# Nanobody substitutions against a bacterial MoaF-like protein

The target was a bacterial MoaF-like domain-containing protein.

Target sequence: MPLQAILHTVIFRSRGIEMVAQATSPLDVGQVLEISFQPFTPRMTIHSEWELTVEIVSGDNVGFSDRVEYEAVAIRDNLVLLSWQEHIGSTIVHVLDFHSGEAHTVVTPDEGDVMRLKGCIENK

Starting nanobody, numbered sequentially along the chain: EVQLQASGGGLVQAGGSLRLSCAASRSLSSLPLMGWYRQAPGKQRELVASILRDGTTNYPDSVKGRFAISRDNAENTVYLQMNSLKPEDTAVYYCNTIFAPVASFWGQGTQVTVSS

The predicted pose of the binder on its target:
Amino acid sequence: MPLQAILHTVIFRSRGIEMVAQATSPLDVGQVLEISFQPFTPRMTIHSEWELTVEIVSGDNVGFSDRVEYEAVAIRDNLVLLSWQEHIGSTIVHVLDFHSGEAHTVVTPDEGDVMRLKGCIENK
Amino acid sequence: EVQLQASGGGLVQAGGSLRLSCAASRSLSSLPLMGWYRQAPGKQRELVASILRDGTTNYPDSVKGRFAISRDNAENTVYLQMNSLKPEDTAVYYCNTIFAPVASFWGQGTQVTVSS
Repeated sequence: MPLQAILHTVIFRSRGIEMVAQATSPLDVGQVLEISFQPFTPRMTIHSEWELTVEIVSGDNVGFSDRVEYEAVAIRDNLVLLSWQEHIGSTIVHVLDFHSGEAHTVVTPDEGDVMRLKGCIENK
Repeated sequence: EVQLQASGGGLVQAGGSLRLSCAASRSLSSLPLMGWYRQAPGKQRELVASILRDGTTNYPDSVKGRFAISRDNAENTVYLQMNSLKPEDTAVYYCNTIFAPVASFWGQGTQVTVSS
């Protein structure tokens, strides 16, 4: 099968397809990531190229969990843009710098002020 | 900005039932997620029930089939029906609402004590 035919098939099957070429995630299936923010720690478990579960494992909201559709883009070596929307309506954007071990995160609730957080990445 | 009032706790015999209430200061339709948590002495707070604005509920295995969360939009109140209570359900119960994983409001707790 020629490469263009394979890419065309992937584009037709990708969620949110806007005739974009690639849906390959830089995150591995089964990968578990935690980000230690000062008030709380989310854990992300990667189920596929498009789904993860986020779970709060420390802080006031321990037990919050959501299985979401995510997108992840390799901006460059060791730098990943990871995003999803939660069923409660919040939008989550992480810039994961695996070189420095830092995460820079924007949380936009469905209602309320944007929140900007900085945390430390732990690959589990 | 959101005030929550939990009530309905008390002493109950094992195998009994109890209904907790959580009155909200805002319309429930403006609250994306309501939840019940509990905390026993010396333990971490744990989720026991949640309900999304669209009615979707979630329960941990420890209470599934025994506890039921529901809401009454006309009364701005969320309920936790607790059936088949066990001594290990003894805890302070709290209700909350979560707008983002780090943005939440909590009510005062109500004590539930289940005697054997």

All structures here were computed, and every change in binding is a prediction rather than a measurement.

## CDR3 near target Ile56 and Asn61

The first step changed binder Ile98 to Tyr in CDR3, where the isoleucine had rested against target Asn61 and Phe64. The substitution was predicted to stabilize the complex and was carried forward. Tyrosine kept those neighbors and also reached target Ile56 and Ile88, so its ring may have covered more nonpolar surface. Elsewhere in the binder, Tyr37 met Asn61, the backbones of Leu47 and Phe99 formed hydrogen bonds to target Val62 and Ser90, respectively, and Pro101 lost touch with target Phe64 and Glu86.

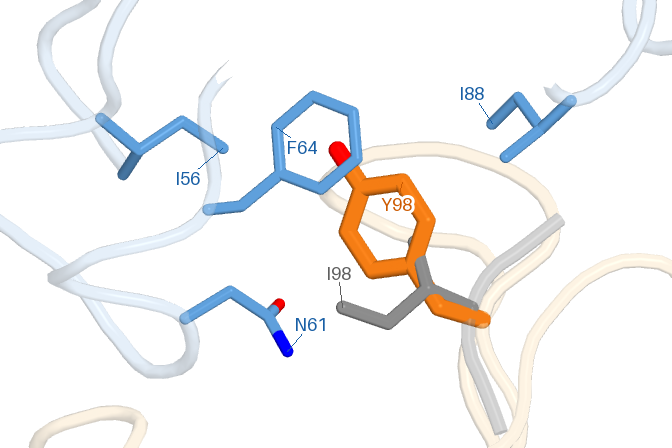
Binder Ile98 (old side chain, gray) to Tyr (new, orange), with target Ile56, Asn61, Phe64 and Ile88 in blue. In every panel, a dashed line is a polar contact in that particular model; only those that persist from model to model count as bonds in the text.

Next came Pro101 to Val, at a CDR3 position lying against target Phe40 and Ile56. Predicted affinity was lower than for the best design so far, and proline stayed. Valine touched the same residues, but the Leu47 backbone bond to Val62 disappeared, as did a contact between binder Val102 and target Pro39. The cost may have come from a shift in how this design sat on the target.

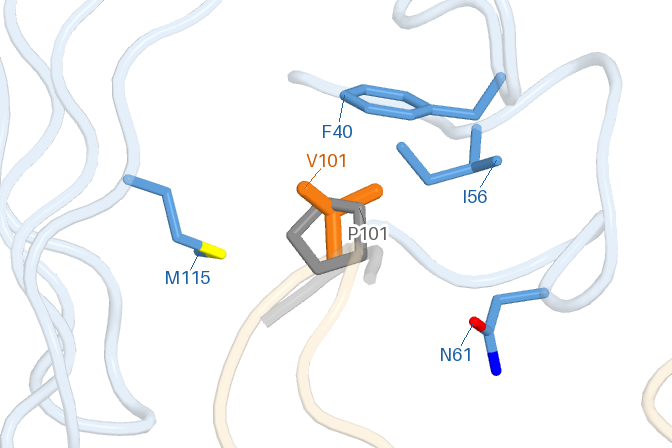
Binder Pro101 to Val, with target Phe40, Ile56, Asn61 and Met115.

The same proline, beside Phe40 and Ile56, was then changed to Tyr. This was computed to be strongly unfavorable and was dropped. Tyrosine added contacts with target Ile92 and Val107, plus a backbone hydrogen bond to Asn61. Those gains do not explain the result, though fitting so large a ring may have strained the loop.

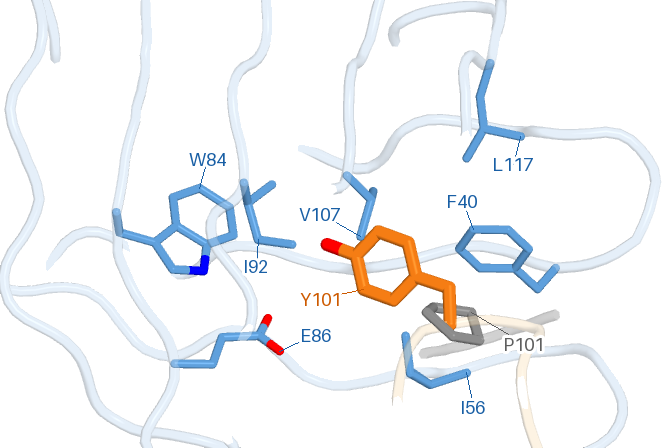
Binder Pro101 to Tyr, with target Phe40, Ile56, Trp84, Glu86, Ile92, Val107 and Leu117.

## CDR1 and CDR3 around target Phe64

In CDR1, binder Leu33 lay against target Phe64 and Ile88, and this step changed Leu33 to Met. Predicted affinity was essentially unchanged, so leucine remained. Methionine touched the same pair, apparently serving as an equivalent hydrophobic side chain.

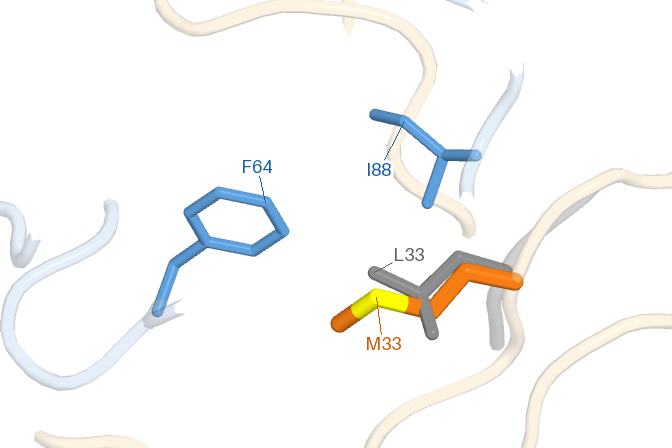
Binder Leu33 to Met, with target Phe64 and Ile88.

Back in CDR3, Pro101 to Met replaced the ring that contacted Phe40 and Ile56. The predicted effect was strongly negative, and the substitution was discarded. The variant could not be placed reliably on the target, leaving no contacts to interpret. As with tyrosine, the side chain may have been too long for the site.

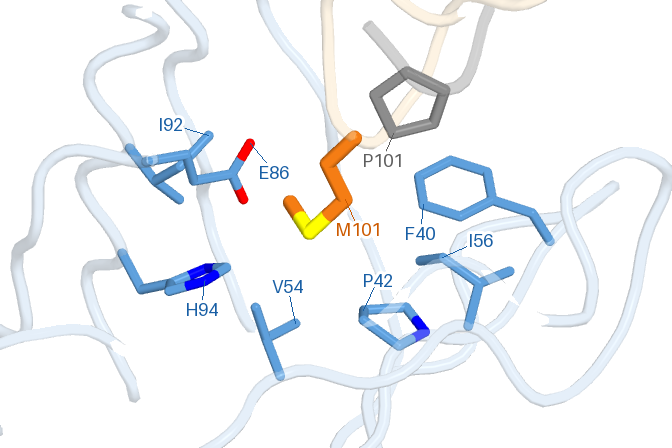
Binder Pro101 to Met, with target Phe40, Pro42, Val54, Ile56, Glu86, Ile92 and His94.

Leu33 to Phe returned to the CDR1 position facing Phe64 and Ile88. It was computed to be favorable, and this became the best design so far. Phenylalanine kept the same partners, while the Leu47 backbone bond to Val62 was lost. The ring may have fitted this nonpolar patch more closely, although the contacts alone did not show why.

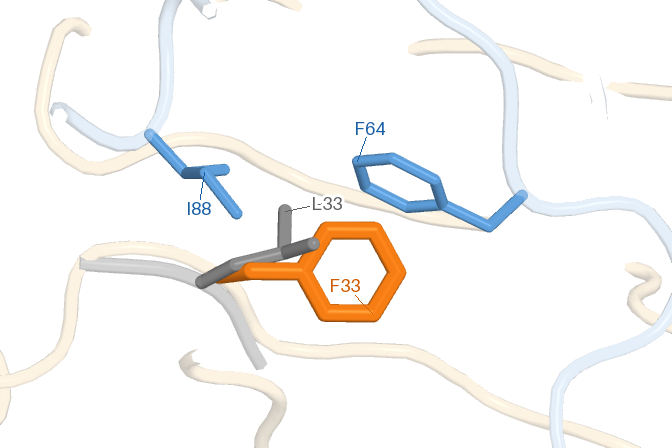
Binder Leu33 to Phe, with target Phe64 and Ile88.

The following step changed binder Tyr98 to Glu, removing the ring that touched Ile56, Asn61, Phe64 and Ile88. Predicted affinity was higher, and glutamate was kept. It gave up the ring's broad packing and formed a hydrogen bond to Asn61, while binder Tyr37 and Asn96 lost theirs to that residue. The Phe99 backbone switched from bonding with Ser90 to bonding with the backbone of target Asp110. Binder Pro32 also met Asp110, and the Leu47 bond to Val62 returned. Since both tyrosine and glutamate were predicted gains that rearranged nearby contacts, position 98 probably acted partly through the seating of the loop.

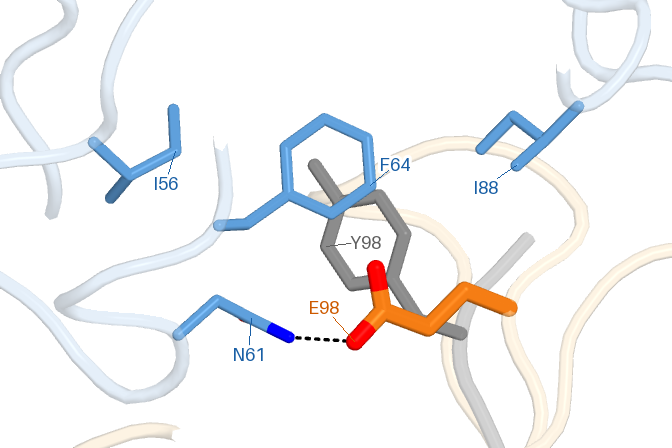
Binder Tyr98 to Glu, with target Ile56, Asn61, Phe64 and Ile88.

With Phe33 and Glu98 in place, Pro101 to Val was tried again. The proline now touched Ile56 and Phe64 and made a backbone hydrogen bond to Asn61. The substitution was predicted to stabilize the complex and was retained. Valine contacted Phe40, Ile56, Asn61 and Phe64, and neighboring Val102 gained a contact with Val107. The same substitution had been computed as unfavorable earlier, so its value depended on the rest of the binder. Replacing Tyr98 may have freed room near Ile56 and Phe64, but position 33 had changed too, and the two influences were not separated.

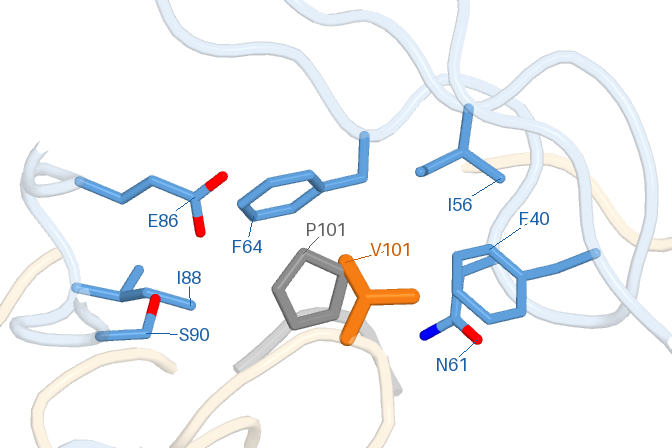
Binder Pro101 to Val, with target Phe40, Ile56, Asn61, Phe64, Glu86, Ile88 and Ser90.

Binder Phe33, resting on Phe64 and Ile88, was next changed to Asn. This was predicted to destabilize the complex severely, so phenylalanine stayed. No dependable binding arrangement emerged. A short polar amide was probably a poor cover for a patch that had accepted leucine, methionine and phenylalanine.

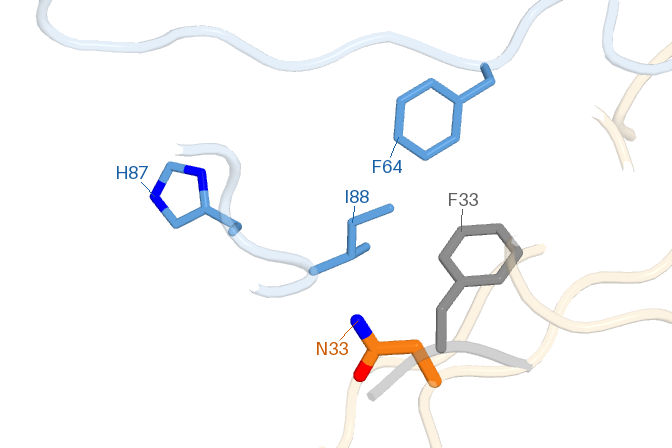
Binder Phe33 to Asn, with the variant overlaid on the earlier design's pose and target Phe64, His87 and Ile88 shown.

## CDR2 and the nonpolar contacts of CDR3 and CDR1

In CDR2, Asn58 to His altered a binder residue that only grazed target Ser65. The predicted effect was neutral, and asparagine was left in place. Histidine made similarly slight contact, suggesting that this peripheral position contributed little.

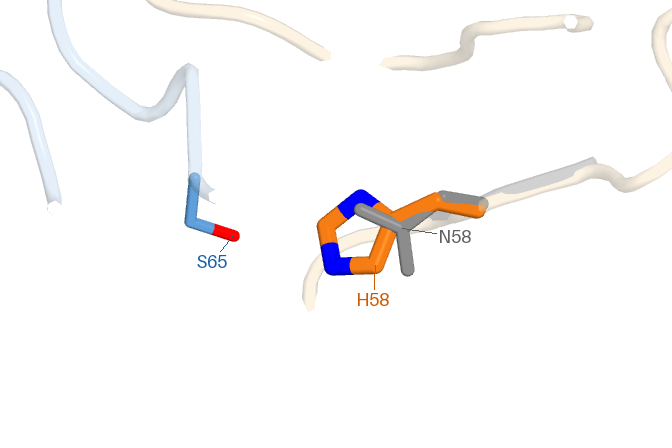
Binder Asn58 to His, with target Ser65.

Val102 to Ile enlarged a CDR3 side chain that sat against target Phe40, Val107 and Met115. Predicted affinity hardly moved, and the best design so far kept valine. Isoleucine held those contacts and extended to target Leu117. There seemed to be room for the extra carbon but little to gain from it.

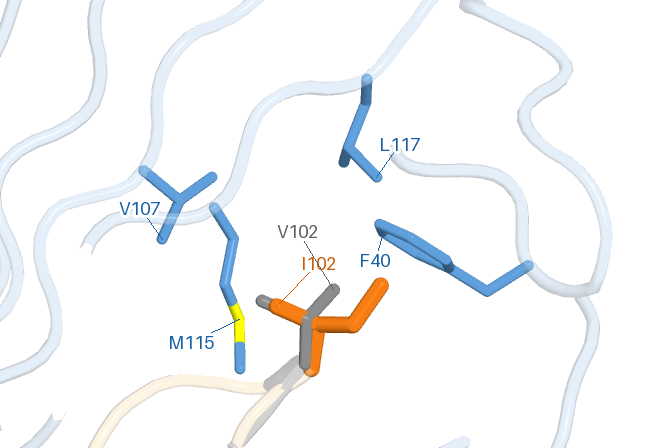
Binder Val102 to Ile, with target Phe40, Val107, Met115 and Leu117.

Phe33 to Met exchanged the ring on Phe64 and Ile88 for a flexible chain. This was computed to make little difference and was not adopted. Methionine kept both contacts, and binder Arg45 gained a backbone hydrogen bond with Val62. Having matched leucine in one design and phenylalanine in another, methionine suggested that hydrophobic bulk mattered more here than aromaticity.

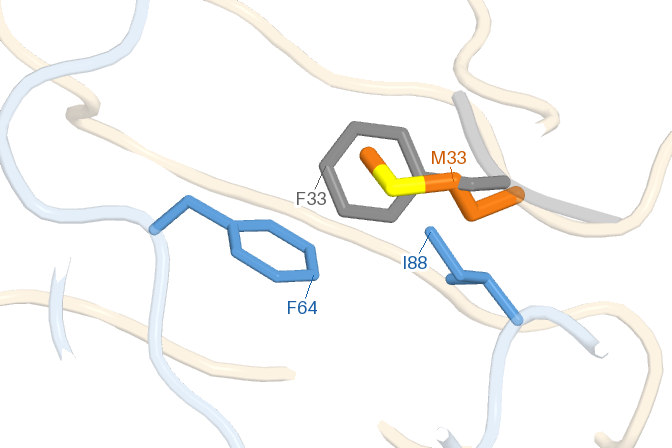
Binder Phe33 to Met, with target Phe64 and Ile88.

## Along CDR3 and at the CDR2 edge

At the base of CDR3, binder Asn96 only brushed target Asn61, and this step changed Asn96 to Arg. Predicted affinity was much lower, so the substitution was set aside. The variant had no trustworthy placement on the target. A long, charged side chain may have crowded the area where Tyr37, Glu98 and Ser104 of the binder already gathered around Asn61.

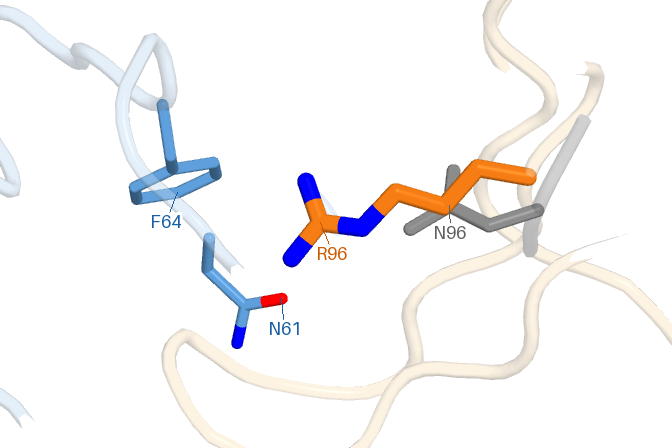
Binder Asn96 to Arg, with target Asn61 and Phe64.

Val101 to Lys put a positive charge where the binder's valine met Phe40, Ile56, Asn61 and Phe64. It was computed to be highly unfavorable, and valine remained. Again the complex could not be modelled with confidence. Lysine's length and the cost of burying its charge among mostly nonpolar residues were both plausible causes.

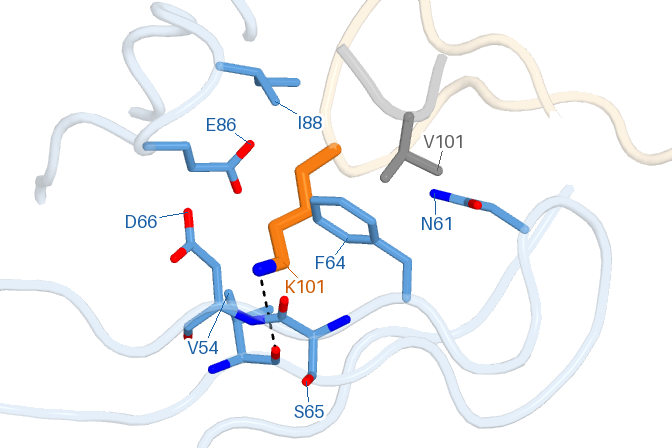
Binder Val101 to Lys, with target Val54, Asn61, Phe64, Ser65, Asp66, Glu86 and Ile88.

Val101 to Met placed a long, uncharged side chain among the same neighbors. The predicted effect was large and negative, and it was not carried forward. Methionine kept Ile56 and Phe64 and reached target Val54, but lost Phe40 and Asn61, while Val102 lost Val107. Together with the tyrosine and lysine results, this suggested that the site needed a compact shape, and that hydrophobicity alone was not enough.

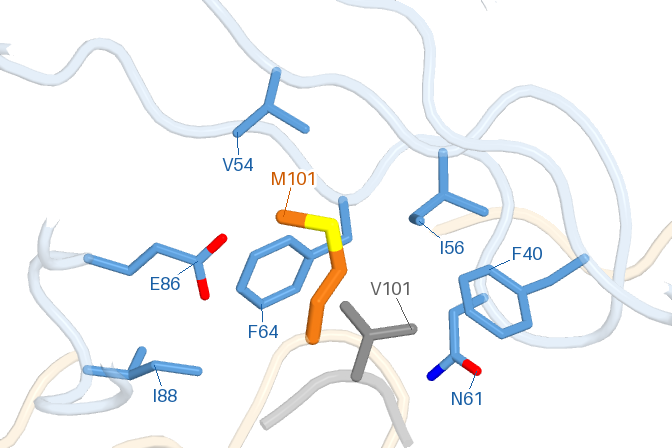
Binder Val101 to Met, with target Phe40, Val54, Ile56, Asn61, Phe64, Glu86 and Ile88.

In CDR2, Asn58 to Thr revisited the binder's faint contact with Ser65. The complex was predicted to be about as stable as before, and asparagine stayed. Threonine made no consistent contact with the target, again pointing to a minor role for this position.

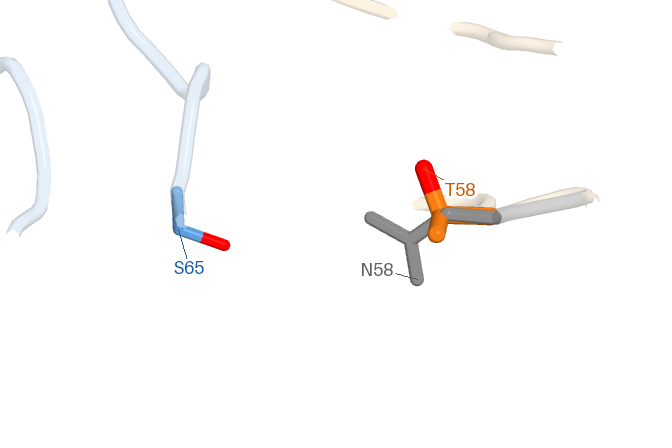
Binder Asn58 to Thr, with target Ser65.

Ala100 to Val added bulk to a CDR3 residue that rested on target Pro109. The substitution was predicted to destabilize the complex greatly, so alanine was kept. Valine touched Val107 and Met115 as well as Pro109. However, Pro32 and Phe99 both lost Asp110, and the Phe99 backbone went back to bonding with Ser90. The branched side chain probably pushed CDR3 away from the Asp110 loop, costing more than the new packing supplied.

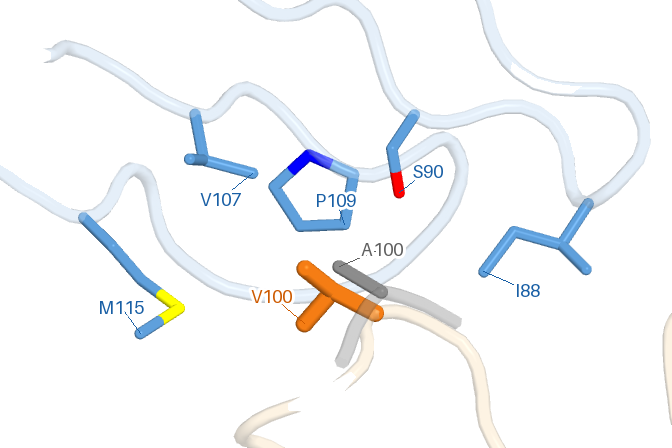
Binder Ala100 to Val, with target Ile88, Ser90, Val107, Pro109 and Met115.

## The whole interface

The best design overall differed from the start by Leu33 to Phe, Ile98 to Glu (by way of Tyr) and Pro101 to Val. Its predicted affinity was much higher than that of the starting nanobody, and its interface was modelled with confidence.

Final sequence: EVQLQASGGGLVQAGGSLRLSCAASRSLSSLPFMGWYRQAPGKQRELVASILRDGTTNYPDSVKGRFAISRDNAENTVYLQMNSLKPEDTAVYYCNTEFAVVASFWGQGTQVTVSS

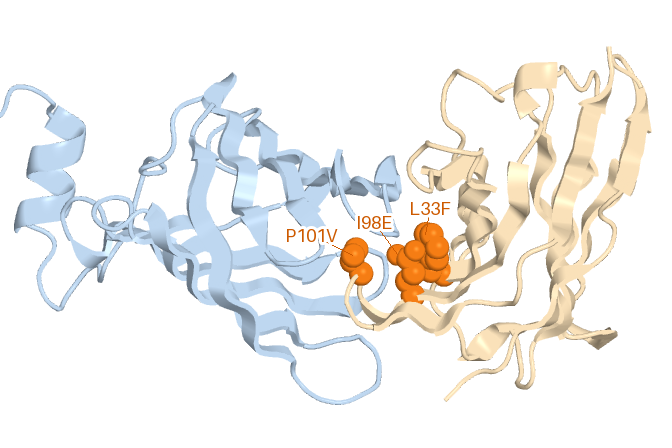
The final complex, with the target in pale blue, the binder in pale orange and the side chains that differ from the start as orange spheres.

## What this target wants from a binder

The predictions favored nonpolar side chains of the right size on the target's exposed strand residues. Binder position 33 needed hydrophobic bulk, such as Phe or Met, over Phe64 and Ile88. Position 101 needed a compact residue among Phe40, Ile56 and Phe64, with Val preferred to Pro only once Phe33 and Glu98 were present. Val or Ile suited position 102 against Phe40, Val107 and Met115, and a small Ala suited position 100 beside Pro109.

The favored design also held the target's loops through polar contacts. Binder Glu98 and Ser104 formed hydrogen bonds to Asn61, and the Phe99 backbone paired with that of Asp110. Binder Arg26 and Arg53 made salt bridges to target Glu111 and Asp110, respectively, while the Leu47 backbone bonded to strand residue Val62. Of these positions, only 98 was varied.

Position 58 appeared indifferent to the substitutions tried. The predictions argued against Asn at 33, Arg at 96, added bulk at 100, and long or large side chains at 101, even when the bigger residue touched more of the target.